# Designing a minibinder against BolA-like protein 3

The target is BolA-like protein 3: MSTSCTCIGCISPLQRCLSTQTDGEVRIAKVLREKFPSASSLKVTDISGGCGAMYEIHIESSEFQGKKTVQQHQLVNQALKEEIQGMHGLRIFTGVPNQ

The starting binder is: DKNKKSKETAQIIIDYLKILLDNAEGHEVIQINLPDDLEEEIDDLEKEDLEKIIDLLEKLIKKIEKKDDKKKKFAKDFIEKAEKLIEKIKKKIQ

A model of the two together, with the target as the first chain:
């Protein structure tokens, strides 16, 4: 008997779906990658359970170096000005790589 | 030169808070966290600018409190930090 990792208890559709980005997460990440092409870290998470209503964004980019956090958040808001119209809530975390 | 830099900092904060307020009114989008450096950035601002910041923060809190309970729950951290910032500013300009 080879591997038995195919047992039913190990495979849940919900667990596999949790690793898959929603269309909204993909769209927002694409826009952020285009606006911040040198971002060293970028993560967009739908925090509304997949409904596309609430997003949490983590982005690290050298473009933020020397800027106040308020300015960094402002840049993210400007980058997403069209995508914001489809949201109800937004949480933003910004950082500078290898500070 | 410090007055010029203080005014530039104040304008950056005021412009950002106006963007958040416009998002809340025009798009019904709630920013659910405040930048961490706001408390440090207000230390050197003039009274006139601090009063504008309080007004904008209070307007933001009112917009969030009018939302349904689910949206308010997501913005609880924003409201707490905004109220603490308002309290700090009011003590400073007394």
């Amino acid at each position: 008997m080879s591997t038995s990792c195919t047992c039913i208890g190990c495979i849940s559709p919900l667990q596999r779906c949790l690793s898959t980005q929603t269309d909204g997460e993909v769209r927002i990440a694409k826009v952020l990658r285009e606006k911040f092409p040198s971002a060293s870290s970028l993560k967009v998470t739908d925090i509304s359970g997949g409904c596309g209503a609430m997003y949490e964004i983590h982005i690290e980019s050298s473009e933020f170096q020397g800027k106040k956090t308020v300015q960094q958040h402002q840049l993210v808001n400007q980058a997403l000005k069209e995508e914001i119209q489809g949201m109800h809530g937004l949480r933003i975390f910004t950082g500078v790589p290898n500070q | 030169d410090k007055n010029k830099k203080s005014k530039e900092t104040a304008q950056i904060i005021i412009d950002y808070l106006k963007i958040l307020l416009d998002n809340a009114e025009g798009h019904e989008v709630i920013q659910i966290n405040l930048p961490d450096d706001l408390e440090e950035e207000i230390d050197d601002l003039e009274k006139e600018d601090l009063e504008k910041i309080i007004d904008l923060l209070e307007k933001l809190i009112k917009k969030i409190e009018k939302k349904d309970d689910k949206k308010k729950k997501f913005a609880k951290d924003f409201i707490e930090k905004a109220e603490k910032l308002i309290e700090k500013i009011k003590k400073k300009i007394q």

Nothing here is measured in a laboratory: all structures and effects on binding are a model's predictions.

## 1. Pro35Leu

Problem: What happens when a binder loop takes the change Pro35Leu?

Solution: The change is predicted to weaken binding. Proline rests against target Thr69, Val70 and His73, whereas leucine finds no lasting partner. Binder Tyr16 also loses its packing on target Val70 and His73, so the rigid ring may help seat this whole region. Pro35 stays.

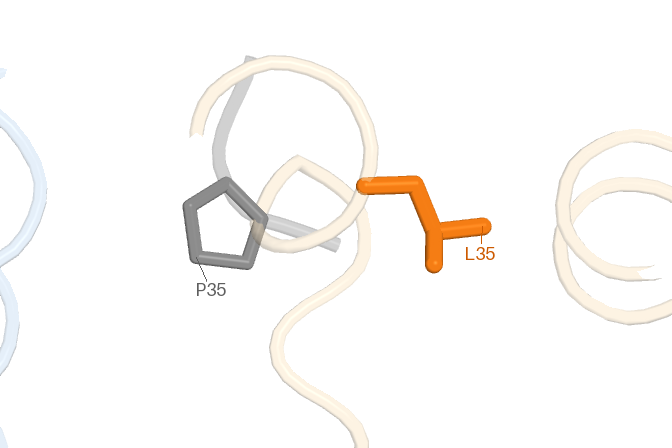
Pro35Leu, with the old binder laid onto the new pose, shows the old side chain in gray and the new in orange; target residues, blue in close-ups, are too distant to appear. In every panel, a dashed line is a polar contact in that particular model; the text goes by what most predictions agree on, which may be fewer bonds.

## 2. Asp37Leu and Leu38Arg

Problem: How does the binder fare with Asp37Leu and Leu38Arg in its second helix?

Solution: This mutant comes out behind in the prediction and is dropped. Asp37 hydrogen-bonds to target Thr69 and Leu38 grazes target Val70, but neither replacement holds a contact. Leucine's side chain cannot hydrogen-bond, which may explain part of the loss.

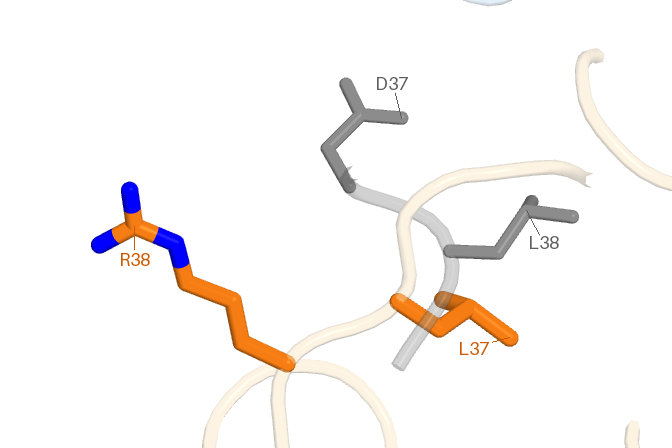
Asp37Leu and Leu38Arg, with the old binder laid onto the new pose and no target residue near enough to draw.

## 3. Val29Pro

Problem: What does Val29Pro do in the loop after the binder's first helix?

Solution: Predicted binding is essentially unchanged. Valine packs against target Ile84, while proline only brushes target His88. The loop's contacts rearrange, perhaps compensating: binder Ile30 gives up its backbone hydrogen bonds and covers target Ile84, and binder Gln31 pairs with the backbone of target His88. The starting design remains the current lead.

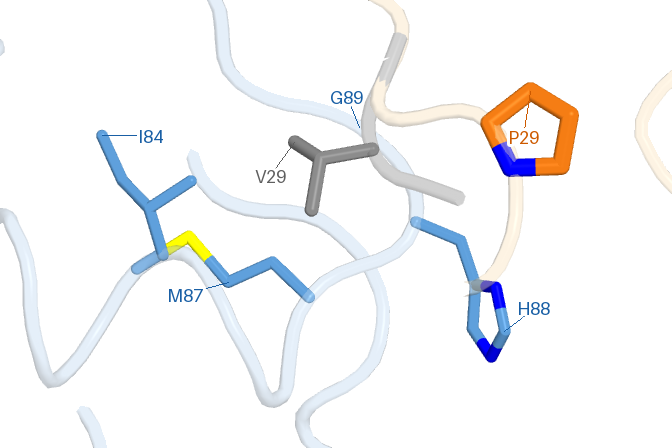
Val29Pro beside target Ile84, Met87, His88 and Gly89.

## 4. Asp37Glu

Problem: Does lengthening an acid in the second helix, Asp37Glu, matter?

Solution: The prediction stays about level, and the change is not kept. Glutamate still packs against and hydrogen-bonds to target Thr69, though the bond to that residue's backbone goes. Either acid seems adequate here.

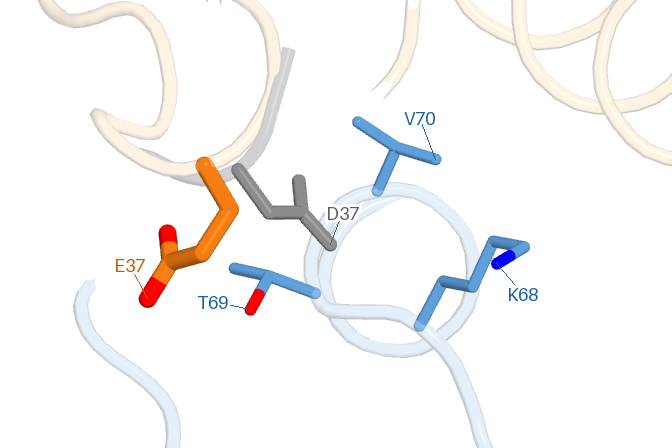
Asp37Glu with target Lys68, Thr69 and Val70.

## 5. Lys71Gln

Problem: What follows from removing a charge in the binder's fourth helix with Lys71Gln?

Solution: The modelled interface improves. Lysine simply lies against target His88. Glutamine keeps that contact, hydrogen-bonds to the same residue's backbone and reaches target Met54. Its neutral amide, both donor and acceptor, plausibly suits this target loop better. The mutant becomes the current lead.

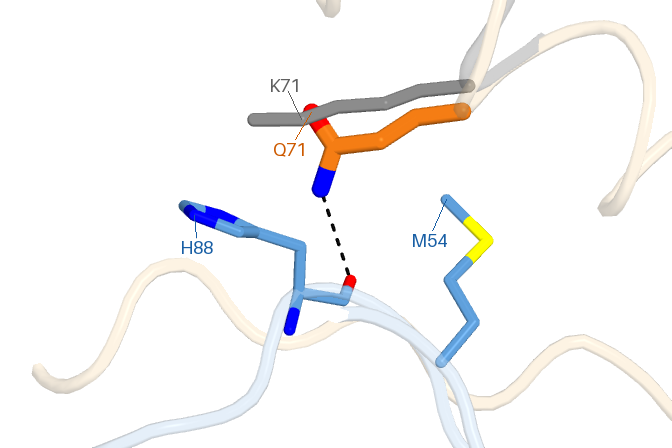
Lys71Gln with target Met54 and His88.

## 6. Glu28Gly, Ile30Val and Ile32Asp

Problem: How do three loop changes, Glu28Gly, Ile30Val and Ile32Asp, act together?

Solution: They are predicted to strengthen binding, and all are carried forward. Binder position 28 stays peripheral, and Val30 preserves the backbone bonds to target His88 and Leu90. Asp32 trades packing on target Leu90 for a salt bridge with target Arg91. That charge pair is a plausible cause, but no change is isolated.

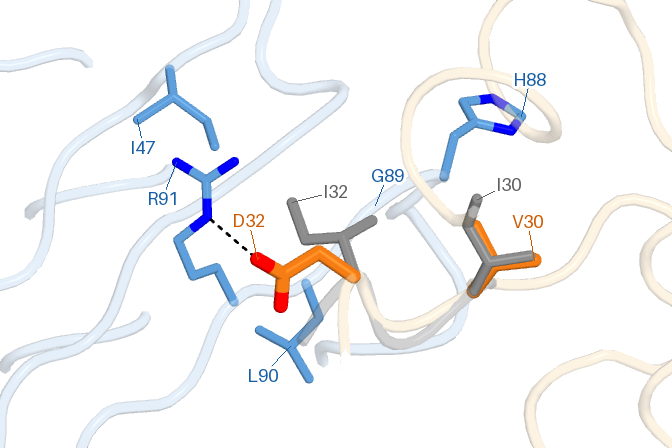
Ile32Asp and Ile30Val near target Ile47 and His88 through Arg91.

## 7. Tyr16Met and Phe74Leu

Problem: What if Tyr16Met and Phe74Leu replace aromatic rings in the first and fourth helices?

Solution: The modelled interface deteriorates sharply. Tyr16 spans target Val70, His73 and Gln74, of which methionine keeps only Val70. Leu74 gains a backbone hydrogen bond to target Arg91 but loses phenylalanine's packing on target Ile47, Met54 and Leu90. Broad rings probably cover these surfaces better, though the two losses cannot be separated. Both rings stay.

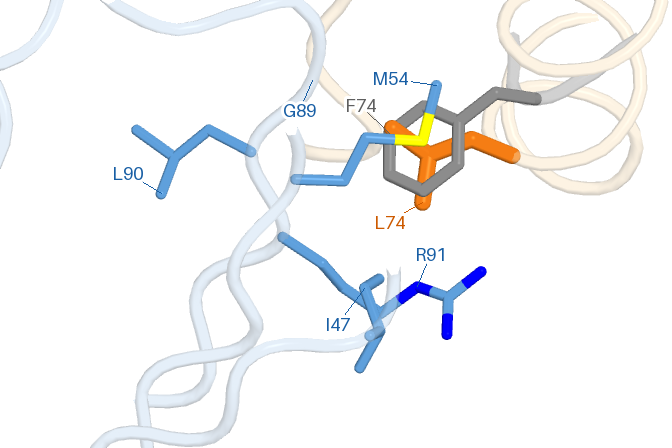
Phe74Leu among target Ile47, Met54, Gly89, Leu90 and Arg91.

## 8. Tyr16Val, Gly28Lys and Leu38Thr

Problem: Where do Tyr16Val, Gly28Lys and Leu38Thr, spread over two helices and their connecting loop, leave the binder?

Solution: The predicted effect is negative, so none is kept. Val16 no longer reaches target His73, and Thr38 only skims target Val70, against which leucine packs in the current lead. Lys28, like glycine, hardly meets the target. The two shortened side chains are the likelier causes.

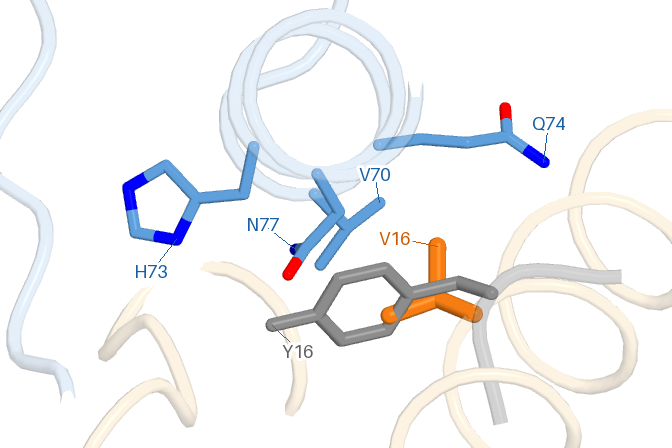
Tyr16Val facing target Val70, His73, Gln74 and Asn77.

## 9. Val29Pro and Gln31Thr

Problem: What comes of pairing Val29Pro with its loop neighbour Gln31Thr?

Solution: The mutant roughly ties with the current lead in the prediction and is set aside. Proline keeps valine's contacts with target Ile84, Met87, Gly89 and Leu90, but not His88. Binder position 31 swaps a hydrogen bond to target Asn77 for one to the backbone of target Leu90, while binder Asp32 loses its own bond there. These exchanges may cancel.

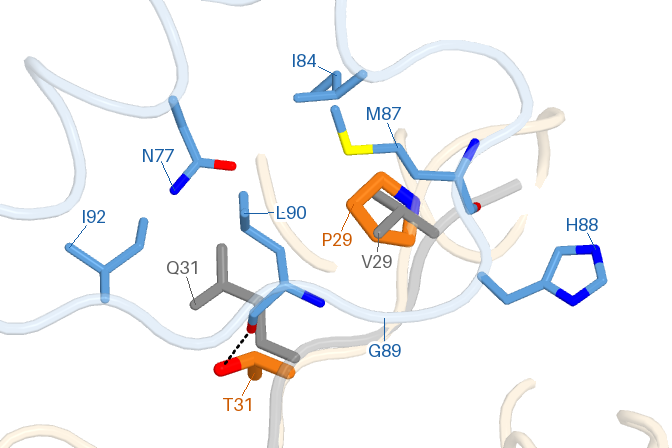
Val29Pro and Gln31Thr with target residues including Asn77, Ile84 and Leu90.

## 10. Leu38Gly

Problem: What is the effect of removing a side chain from the second helix with Leu38Gly?

Solution: Binding is predicted to weaken. Glycine has nothing with which to replace leucine's hydrophobic contact with target Val70, and its flexibility may also loosen the helix. Leu38 is retained.

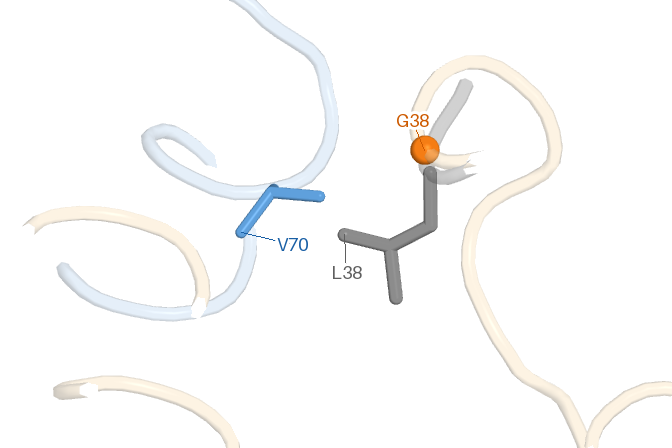
Leu38Gly beside target Val70.

## 11. Val29Pro and Asp37Glu

Problem: How do Val29Pro in the loop and Asp37Glu in the second helix behave in combination?

Solution: The pair comes out ahead in the prediction and joins the current lead. Pro29 sits on target Ile84, Met87, Gly89 and Leu90, and binder His27 gains a backbone bond with target Gly86. Glu37 hydrogen-bonds to target Thr69, replacing aspartate's bonds to the target backbone. Each change alone is neutral in the starting design, and the contacts do not clearly explain the gain here.

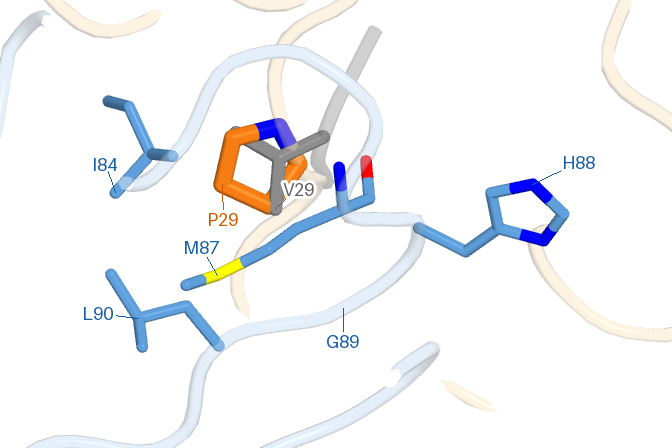
Val29Pro with target Ile84 and Met87 through Leu90.

## 12. Ile19Leu

Problem: Does moving a side-chain branch in the first helix, Ile19Leu, make a difference?

Solution: The predicted effect is positive, and Leu19 is carried forward. Isoleucine touches target Gln74, Asn77 and Gln78, and leucine only Asn77, so the contacts do not account for the result. Leucine's greater preference for helices is one possible reason.

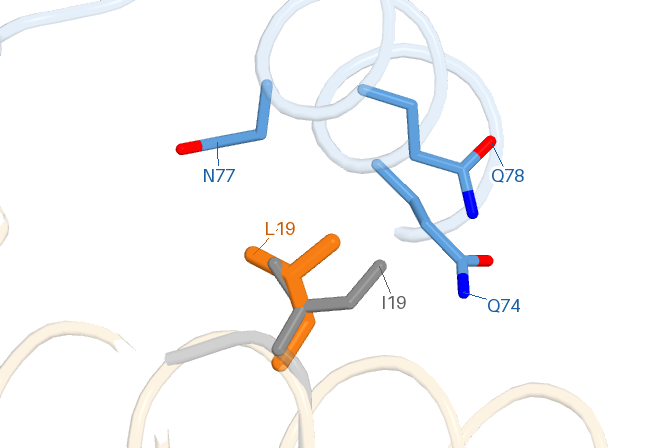
Ile19Leu opposite target Gln74, Asn77 and Gln78.

## 13. Leu19Ile and Asp68Ile

Problem: What happens when the reversal Leu19Ile accompanies Asp68Ile in a binder loop?

Solution: The mutant falls far behind in the prediction and is discarded. In the current lead, Leu19 touches target Asn77 and Asp68 has no stable target partner. The mutant's placement is too uncertain for its contacts to be read. The reversal undoes a gain, and a hydrophobic residue in a probably exposed loop may add to the cost.

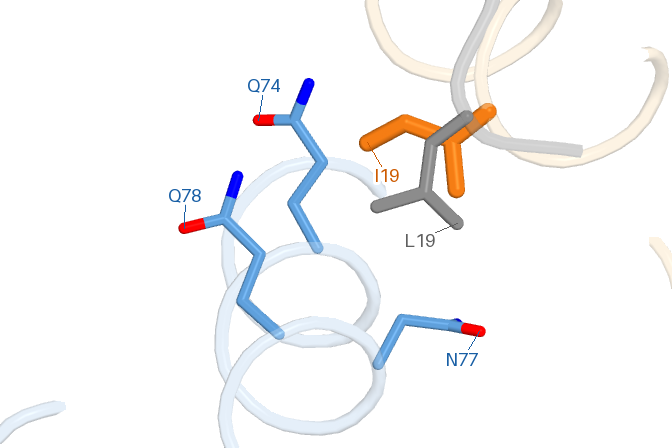
Leu19Ile with target Gln74, Asn77 and Gln78.

## 14. His27Asn and Pro29Phe

Problem: How does the binder respond to the loop changes His27Asn and Pro29Phe?

Solution: The modelled interface deteriorates, and the current lead stands. Asn27 touches target Gln85 but lacks histidine's backbone bond to target Gly86. Phe29 keeps all of proline's partners and adds target His88. Loop shape may matter more here than extra bulk, although either change could be responsible.

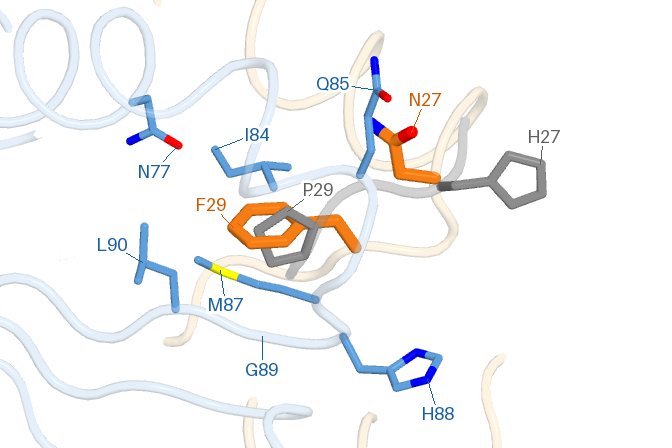
Pro29Phe and His27Asn with target residues including Ile84, Gln85 and His88.

## 15. Tyr16Arg

Problem: What does a long, positively charged side chain, Tyr16Arg, do in the first helix?

Solution: It is predicted to weaken binding greatly. Tyrosine lies on target Val70 and His73, whereas arginine meets target Gln74. The binder shifts, and its contacts from Leu19 and Asn23 to target Asn77 and from His27 to target Gly86 disappear. This suggests that Tyr16, which stays, anchors the pose.

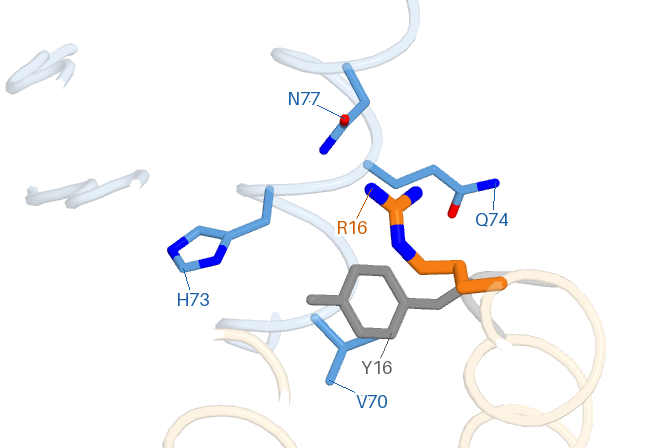
Tyr16Arg near target Val70, His73, Gln74 and Asn77.

## 16. Pro29Gln and Gln71Glu

Problem: What results from Pro29Gln in the loop together with Gln71Glu in the fourth helix?

Solution: The prediction puts this mutant behind, and neither change is adopted. Gln29 hydrogen-bonds to target Asn77 but leaves target Gly89, and binder His27 again loses its bond to target Gly86 as proline goes. Glu71 bonds to the side chain of target His88 instead of its backbone. Either lost backbone bond could contribute.

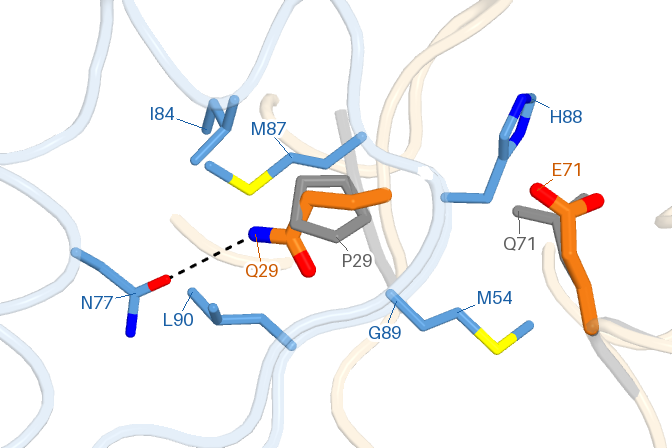
Pro29Gln and Gln71Glu with target residues including Met54, Asn77, His88 and Gly89.

## 17. Asp32Leu and Phe74Met

Problem: How does the binder fare with Asp32Leu in the loop and Phe74Met in the fourth helix?

Solution: Predicted binding holds about steady, so the current lead remains. Leu32 gives up the salt bridge to target Arg91 but packs along target Gly89 through Arg91 and restores a backbone bond with target Leu90. Met74 withdraws from that stretch, keeping target Ile47 and Met54. Leucine may be covering the surface that the ring vacates.

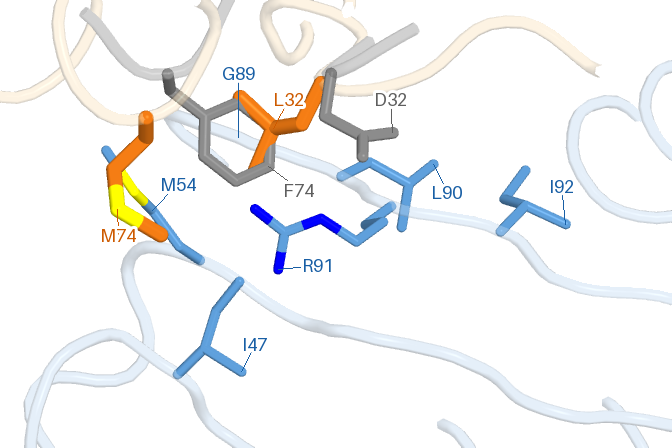
Phe74Met and Asp32Leu with target Ile47, Met54 and Gly89 through Ile92.

## 18. Leu38Tyr

Problem: What does a larger side chain, Leu38Tyr, bring to the second helix?

Solution: Its predicted effect is negative, and leucine stays. Tyrosine keeps the contact with target Val70, adds target Thr69 and hydrogen-bonds to target His73. However, binder Asn23 and Glu37 lose their hydrogen bonds to target Asn77 and Thr69, and binder Pro35 comes off target Val70. The ring seems to gain its contacts by displacing others.

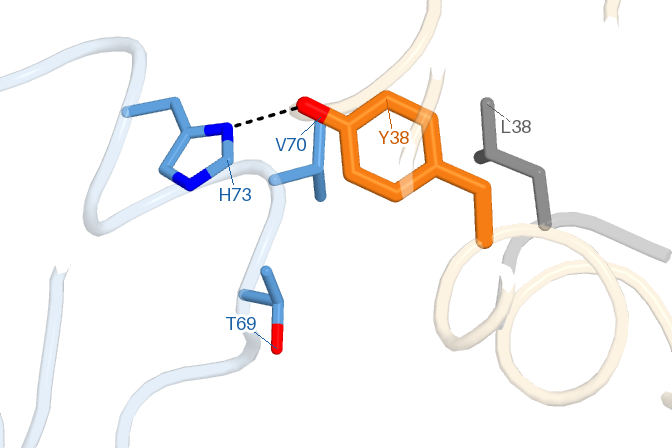
Leu38Tyr beside target Thr69, Val70 and His73.

## The resulting design

The best design carries Ile19Leu, Glu28Gly, Val29Pro, Ile30Val, Ile32Asp, Asp37Glu and Lys71Gln. It comes out far ahead of the start in the prediction, with a confidently modelled interface.

Its sequence is: DKNKKSKETAQIIIDYLKLLLDNAEGHGPVQDNLPDELEEEIDDLEKEDLEKIIDLLEKLIKKIEKKDDKQKKFAKDFIEKAEKLIEKIKKKIQ

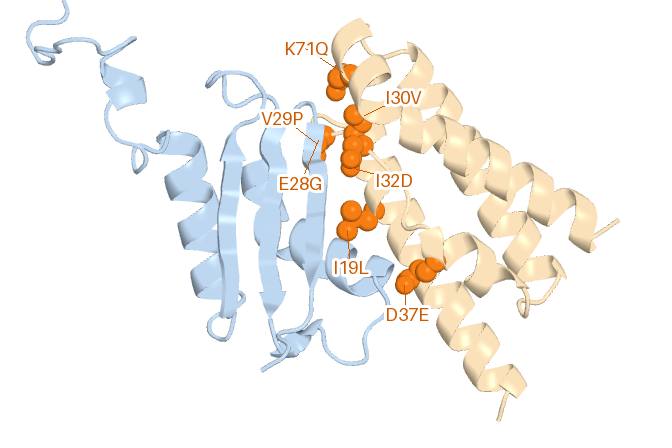
The whole final complex, with the target pale blue, the binder pale orange and side chains that differ from the start as orange spheres.

## What this target wants from a binder

Along the target helix from Thr69 to Asn77, the predictions favor tyrosine at binder position 16, proline at 35 and leucines at 19 and 38. Polar contacts flank this packing: binder Asn23 meets target Asn77, an acid at binder position 37 meets target Thr69, and binder Glu41 pairs with target Lys68.

Along target Ile84 to Arg91, they favor a binder loop that pairs backbone to backbone through positions 27 and 30, with proline at 29 when Glu37 accompanies it. A neutral amide at binder position 71 suits target His88. Binder Phe74 covers target Ile47 and Met54 while Asp32 pairs with target Arg91, though binder Met74 and Leu32 together do about as well.

The predictions argue against replacing binder Tyr16 or Pro35, and against either stripping Leu38 to glycine or enlarging it to tyrosine. Less certainly, since the changes come in pairs, they disfavor leucine at 74, isoleucine at 68, glutamate at 71, asparagine at 27 and phenylalanine or glutamine at 29.